Student: The target is a bacterial THAP4-like heme-binding beta-barrel domain-containing protein: MKDFEEALTSQGKHPSIPEEDNWFGPLVGTWDMEWIDGHGTEQERHVPGEWIFSWVLEGTAIQDIFICPSRQARKTKTWPDAAYGTTIRIYHPGKRAWDIFYGTAGETVQLEAKKEDGQIVLTEITQKNMKWIFSDITDHTFHWKNIHTPDGKNWLVGGEAFATRRQ

The starting nanobody, numbered sequentially along its chain, is: EVQLVESGGGLVKPGGSLRLSCAASGFTFSRASMAWFRQAPGKEREFVSAIDNTGTTLYVDSVKGRFTISRDNAKNSLYLQMNSLRAEDTAVYYCAADARLNPHGSYTRYWGQGTLVTVSS

Backbone model:
Amino acid sequence: MKDFEEALTSQGKHPSIPEEDNWFGPLVGTWDMEWIDGHGTEQERHVPGEWIFSWVLEGTAIQDIFICPSRQARKTKTWPDAAYGTTIRIYHPGKRAWDIFYGTAGETVQLEAKKEDGQIVLTEITQKNMKWIFSDITDHTFHWKNIHTPDGKNWLVGGEAFATRRQ
Amino acid sequence: EVQLVESGGGLVKPGGSLRLSCAASGFTFSRASMAWFRQAPGKEREFVSAIDNTGTTLYVDSVKGRFTISRDNAKNSLYLQMNSLRAEDTAVYYCAADARLNPHGSYTRYWGQGTLVTVSS
């Protein structure tokens, strides 16, 4: 375990990545999050979660662990729609952009990231009918949402996360 | 297993009304976007209406003001109230779900078997 962890992780961004391309670096660290389904409705559902980001692969990638409900919340009850997954965000110098691979038991997703209007927008590469969006990133908070299109034209919000950096 | 079962189709005269229902199971219904599509004879399947988990609705222009989509998350059910029906609304109507099987996952499109609506004198 110690050797794998030491081989995997790094202290920072690889020098070959220009600072203007360091889109995900501000996310590095540990976040407590609130996952919200149906935000703004009477059937709004809140789930506590965790999101942990680290530089990996000599600083050429950022990997995260997404845990919803949080490990603490799981101690007190069973959650029918739990997630425990990882995303690897790999810098591609030729594109000056990031290739994204998400995995969890039973599901993998590949996305391509672009910086748009101050947001980081990840688009699923095969059907192009789903996007994951990081927005409003500060030292202490960020917002994330999942959107998709049922008609190829209009985009609907699926779920949202409001993250606060753990102190 | 994801299942979507439509009901409520039938024969109706022009100007009449029908209410379609779709019973869903095998996924977290309240997290899904739900939709109705239709396929008329000899035509491609077309979008009719959708409702997302926040209650936001979409309609194709040809049905606006005549059709109303709704959902009841407590009953895992989707509805389409169809008023002022026209011959051109004759089609097989399909329930569809864009569902995530966990909070962070991708959407997968699932389809029901369809229910026939015939608008005829």
């Amino acid at each position: 375990m110690k050797d794998f962890e030491e081989a995997l992780t790094s202290q920072g961004k690889h020098p070959s990545i220009p600072e203007e391309d360091n889109w995900f670096g501000p996310l590095v660290g540990t976040w407590d999050m609130e996952w919200i389904d149906g935000h703004g409705t009477e059937q709004e559902r809140h789930v506590p979660g965790e999101w942990i980001f680290s530089w990996v692969l000599e600083g050429t990638a950022i990997q995260d662990i997404f845990i919803c409900p949080s490990r603490q919340a799981r101690k007190t009850k069973t959650w029918p729609d739990a997630a425990y997954g990882t995303t690897i965000r790999i810098y591609h110098p030729g594109k000056r952009a990031w290739d994204i691979f998400y995995g969890t038991a039973g599901e993998t997703v590949q996305l391509e990231a672009k910086k748009e209007d101050g947001q980081i927008v990840l688009t699923e590469i095969t059907q192009k009918n789903m996007k994951w969006i990081f927005s409003d990133i500060t030292d202490h908070t960020f917002h994330w949402k999942n959107i998709h299109t049922p008609d190829g034209k209009n985009w609907l919000v699926g779920g949202e996360a409001f993250a606060t950096r753990r102190q | 297993e994801v299942q979507l079962v439509e009901s409520g189709g039938g024969l109706v005269k022009p100007g009449g009304s029908l209410r379609l229902s779709c019973a869903a199971s095998g996924f977290t219904f309240s997290r899904a976007s739900m939709a109705w599509f239709r396929q008329a004879p000899g035509k491609e399947r077309e979008f009719v209406s959708a409702i997302d988990n926040t209650g936001t609705t979409l309609y194709v222009d040809s049905v606006k003001g005549r059709f109303t989509i709704s959902r009841d998350n407590a009953k895992n059910s989707l509805y389409l109230q169809m008023n002022s029906l026209r011959a051109e609304d004759t089609a097989v109507y399909y329930c569809a779900a864009d569902a995530r099987l966990n909070p962070h996952g991708s959407y997968t499109r699932y389809w029901g078997q369809g229910t026939l609506v015939t608008v005829s004198s």

Tutor: All structures and binding effects here are a model's predictions, presumably reasonable but not measured.

Student: What does R31Y+Y107T+R109F do to the binder?

Tutor: Predicted binding is reduced. Tyr31 hydrogen-bonds to target Arg45 but gives up arginine's salt bridges to target Asp37 and Asp81. Little Thr107 loses the ring's packing on target Met130, Asn146 and His148, and Phe109 loses a hydrogen bond to target Pro150's backbone. Any of these could matter. The start remains our reference, the design to beat.

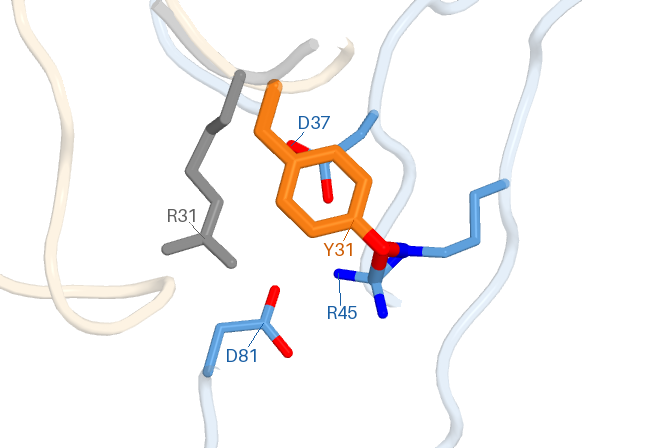
R31Y beside Asp37, Arg45 and Asp81, with the old side chain gray, the new one orange and these target residues blue. Here and below, any dashes link polar atoms that lie close in one sampled model; a bond that most other predictions lack is treated as absent in the text.

Student: And R31W+R109Y?

Tutor: This mutant comes out behind in the prediction. Trp31 lies against target Asp37, Arg45 and Asp81 and hydrogen-bonds to Asp37, while Tyr109 only grazes target Pro150. Aromatic packing may be poor compensation for the arginines' salt bridges and backbone bond.

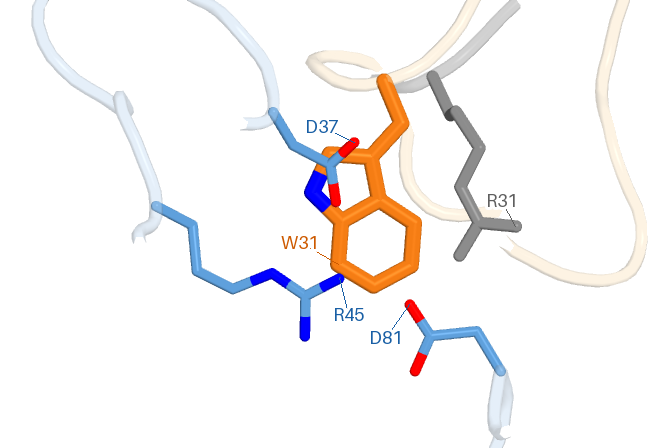
R31W with target Asp37, Arg45 and Asp81.

Student: What about N102H+S106R?

Tutor: Predicted binding is improved, making this the reference. Arg106 keeps serine's backbone bond to target Glu107 and reaches further, lying along target Val109 and forming a salt bridge with Glu124. His102 trades a hydrogen bond to target Glu107 for one to Ala82's backbone. A positive charge plausibly suits this acidic patch, though the swaps share the credit.

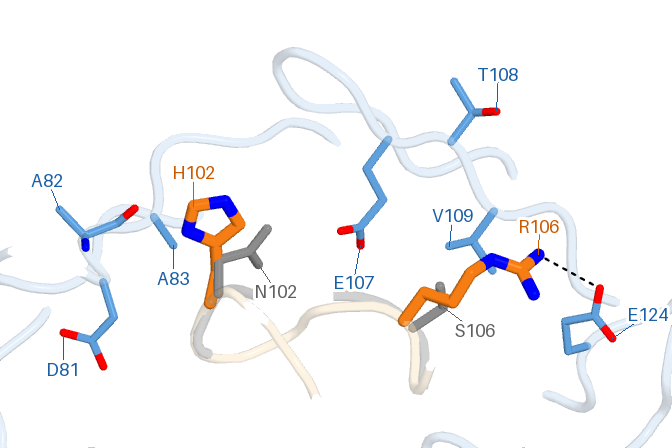
N102H+S106R with target Ala82, Ala83, Glu107, Val109 and Glu124.

Student: How does L58E fare?

Tutor: Predicted affinity is much lower. Leucine rests on target Pro150, Asn154 and Leu156. Glutamate loses that packing and brings a negative charge near target Asp151, so repulsion probably compounds the loss.

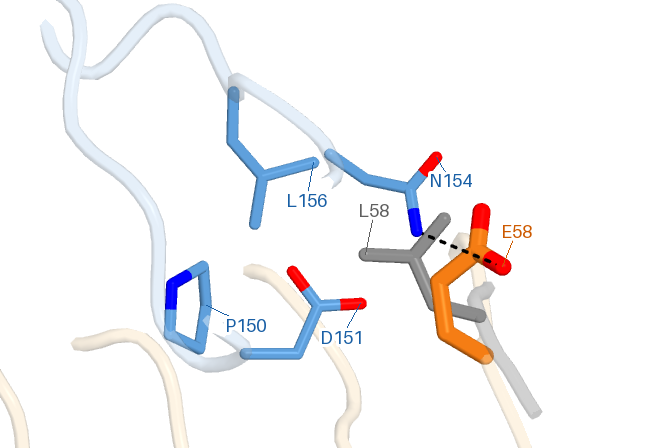
L58E with target Pro150, Asp151, Asn154 and Leu156.

Student: What happens with R31D+S33R+N53Q?

Tutor: It falls far behind in the prediction, and the binder shifts. Asp31 pairs with target Arg45 instead of Asp37 and Asp81. Arg33 loses serine's hydrogen bond to target His148, while Gln53, like the asparagine before it, makes only glancing contact. Arginine may be too bulky at 33, but the effects cannot be separated.

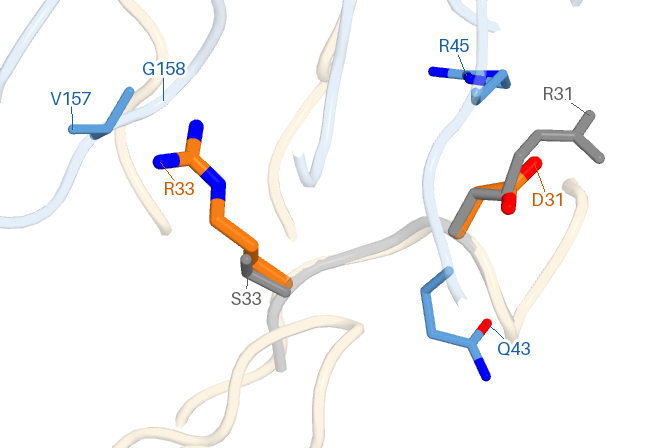
R31D+S33R near target Gln43, Arg45 and Gly158, with the old binder laid onto the new pose.

Student: And G105M?

Tutor: The swap is predicted to be harmful. Glycine hardly contacts the target, whereas methionine reaches its aromatic cluster of Phe66, Tyr102, Trp132 and Trp144. However, binder His102, Pro103 and His104 each lose a contact, suggesting that methionine crowds a pocket the loop already occupies.

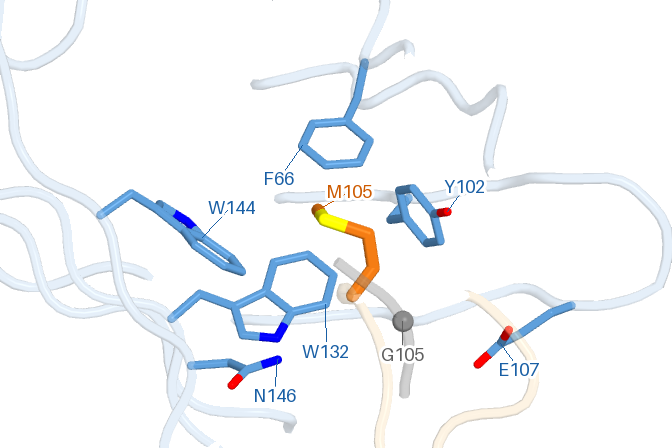
G105M with target Phe66, Tyr102, Trp132 and Trp144.

Student: What about its neighbor, H104Q?

Tutor: Predicted affinity is higher, and this mutant becomes the reference. Glutamine lacks histidine's contact with target Trp51 but still sits in that aromatic cluster, and its backbone now hydrogen-bonds to target Tyr102. A more flexible side chain may let the loop settle better.

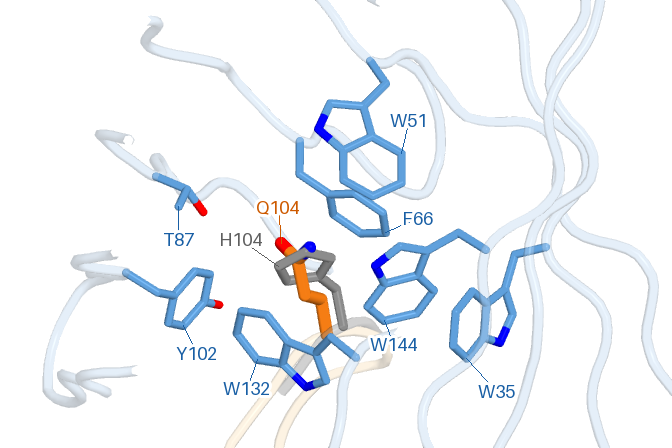
H104Q with target Trp51, Phe66, Tyr102, Trp132 and Trp144.

Student: How does R31D+D52L+Q104V compare?

Tutor: Predicted binding is sharply reduced. Asp31 gives up target Asp37 to pair with Arg45, and Leu52 simply keeps the contact with target Leu156. Val104 loses target Phe66, Trp132 and Trp144, perhaps being too short to reach them. The pose also moves, separating binder Ser33 from target His148.

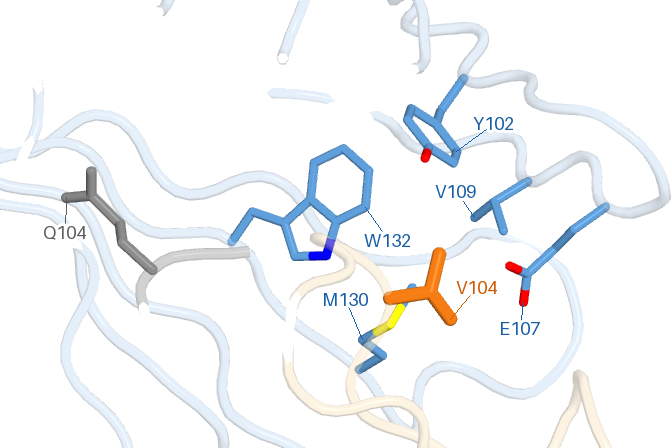
Q104V near target Tyr102, Glu107, Val109 and Met130, with the old binder laid onto the new pose.

Student: And D98L+Y107W?

Tutor: That pair comes out behind in the prediction. Leu98 touches target His148, as aspartate does. Trp107 extends the packing to target Asn146 and Gly158 but lacks tyrosine's hydrogen bond to His148, which the extra surface may not repay.

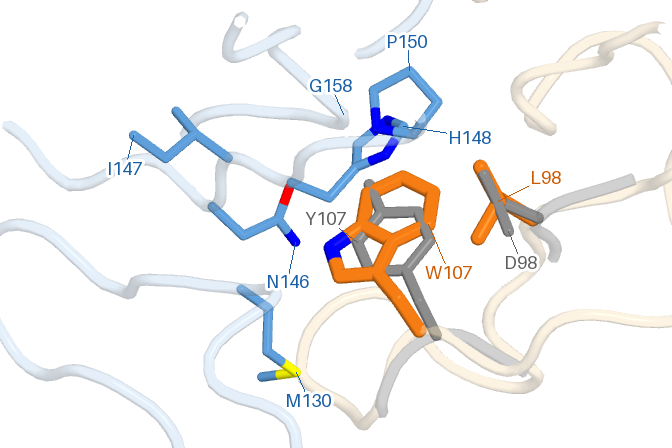
D98L+Y107W with target Met130, Asn146, His148 and Gly158.

Student: What does Y107W do alone?

Tutor: It is predicted to be very harmful. Tyrosine rests on target Met130 and His148, but with tryptophan the binder cannot be placed reliably, so contacts cannot explain the result. The milder setback alongside D98L hints that tryptophan's effect depends on its surroundings.

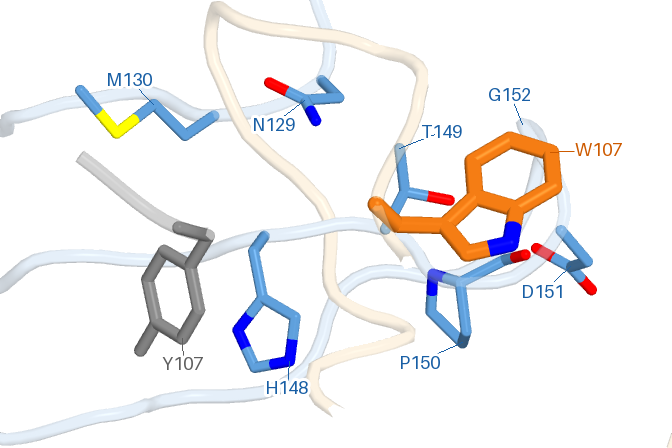
Y107W laid onto the earlier design's pose, near target Met130, His148 and Pro150.

Student: What about N53R+L58F+G105A?

Tutor: Predicted affinity is far lower. Arg53 keeps the hydrogen bond to target Gly158's backbone, Phe58 loses target Pro150, and Ala105 brushes the target as lightly as glycine. These modest changes do not explain so large a drop.

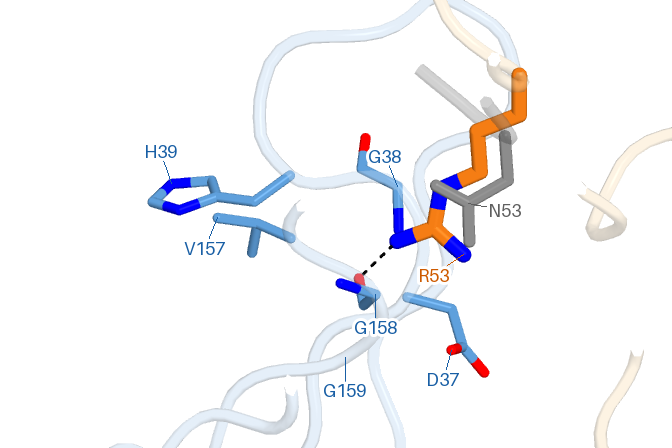
N53R with target Asp37, Gly38 and Gly158.

Student: How about L58I+R100A?

Tutor: Predicted binding is reduced. Ile58 holds target Asn154 and Leu156 but lets go of Pro150, and Ala100 cannot replace arginine's hydrogen bond to target Gly158's backbone. New hydrogen bonds elsewhere apparently do not compensate.

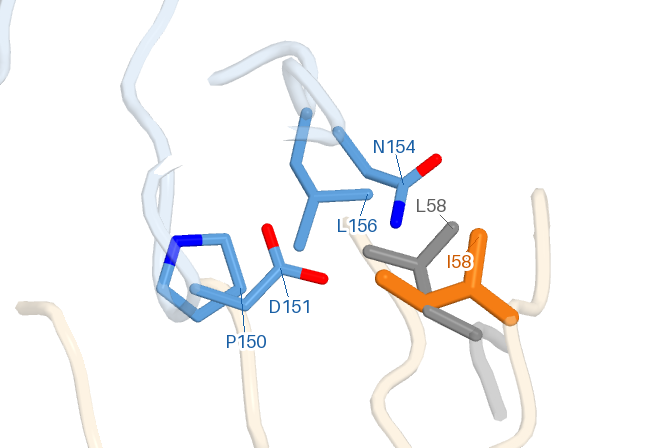
L58I with target Pro150, Asn154 and Leu156.

Student: And N53S+D98L?

Tutor: The prediction puts it behind the reference. Ser53 loses asparagine's bond to target Gly158's backbone and finds no lasting partner, while Leu98 adds target Pro150 to its His148 contact. Serine may be too short, though removing the charge at 98 could also matter.

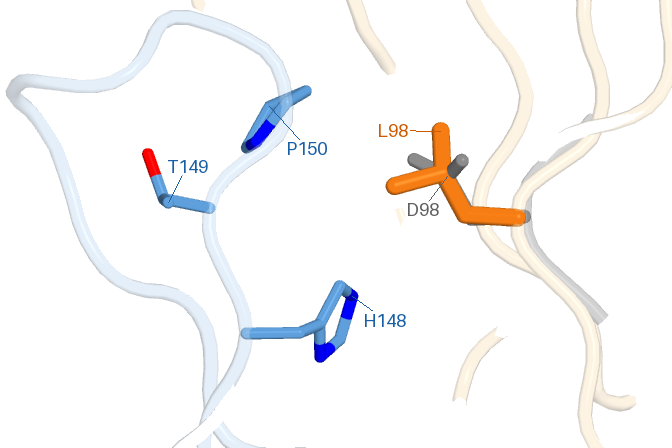
D98L with target His148, Thr149 and Pro150.

Student: What does D52W+R106Q do?

Tutor: Together they are predicted to be harmful. Trp52 spreads from target Leu156 onto Pro150 and Asn154, but neighboring binder Asn53 loses its bond to the target backbone. Gln106 turns the salt bridge with target Glu124 into a neutral, presumably weaker, hydrogen bond.

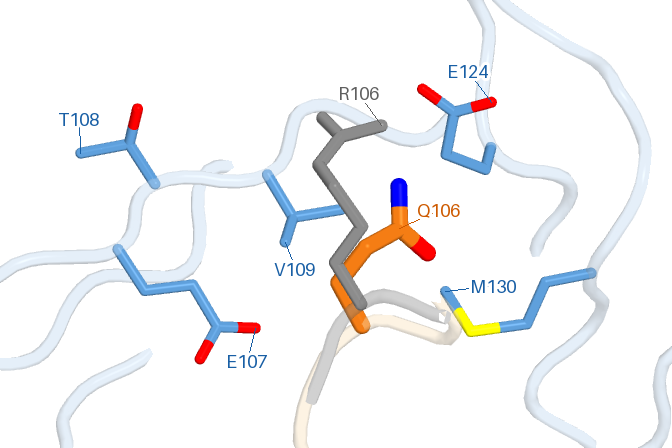
R106Q with target Glu107, Val109 and Glu124.

Student: What about S33T+D52G+Y107W?

Tutor: This mutant comes out ahead in the prediction and becomes the reference. Thr33 keeps the hydrogen bond to target His148 and adds packing on Pro150. Trp107 covers more surface than tyrosine and hydrogen-bonds to target Asn146 instead of His148. Gly52 nearly leaves target Leu156, while binder Asn53 gains bonds to the backbone of target Gly38 and Val157. Since Y107W alone is predicted to be very harmful, one or both companions probably help it fit, perhaps through glycine's flexibility.

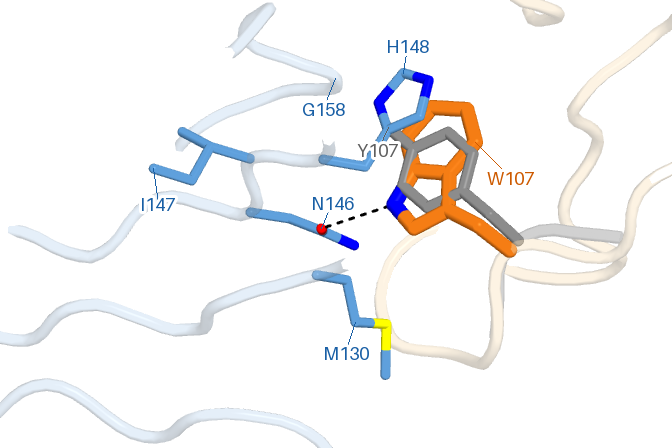
Y107W with target Met130, Asn146, His148 and Gly158.

Student: And N53R+R106S?

Tutor: Predicted affinity is lower. Arg53 gains a salt bridge to target Asp37 but loses the bonds to the Gly38 and Val157 backbone. Ser106 still holds target Glu107, yet gives up Thr108, Val109 and the Glu124 salt bridge. The losses seem to outweigh the new charge pair.

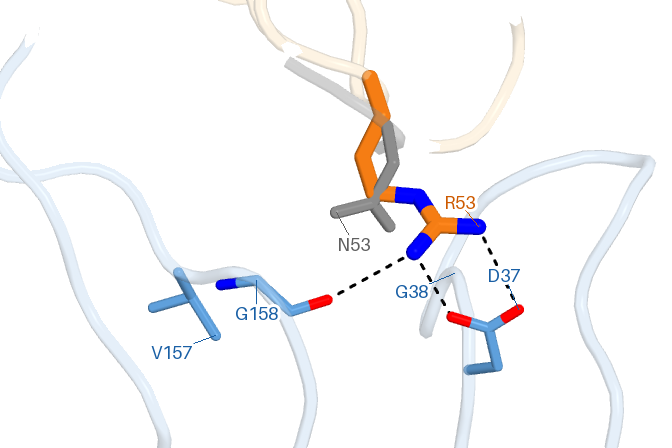
N53R with target Asp37, Gly38, Val157 and Gly158.

Student: Which design is best overall?

Tutor: The one carrying S33T+D52G+N102H+H104Q+S106R+Y107W, far ahead of the start in the prediction and with a confidently modelled interface: EVQLVESGGGLVKPGGSLRLSCAASGFTFSRATMAWFRQAPGKEREFVSAIGNTGTTLYVDSVKGRFTISRDNAKNSLYLQMNSLRAEDTAVYYCAADARLHPQGRWTRYWGQGTLVTVSS

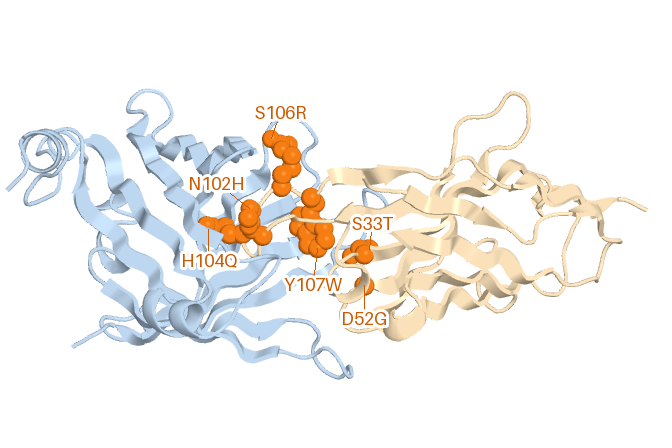
The final complex, with the target pale blue, the binder pale orange and side chains changed from the start as orange spheres.

Student: So what does this target want from a binder?

Tutor: In CDR3, the predictions favor glutamine at 104 in the target's aromatic pocket, glycine beside it at 105, and a long positive side chain at 106 reaching target Glu124, accompanied by histidine at 102. Position 107 suits an aromatic ring that packs on target Met130 and His148 and also makes a hydrogen bond: tyrosine, or tryptophan when binder Thr33 and Gly52 are present.

Elsewhere they favor leucine at 58 against target Pro150 and Leu156. On the evidence of combined swaps only, they also favor arginine at 31 near target Asp37, a small hydroxyl side chain at 33 for target His148, and binder Asn53, Arg100 and Arg109 bonding to the target's backbone.

They argue against negative charge at 58 and probably 31, bulk at 105, and trading hydrogen bonds or salt bridges merely for more packing.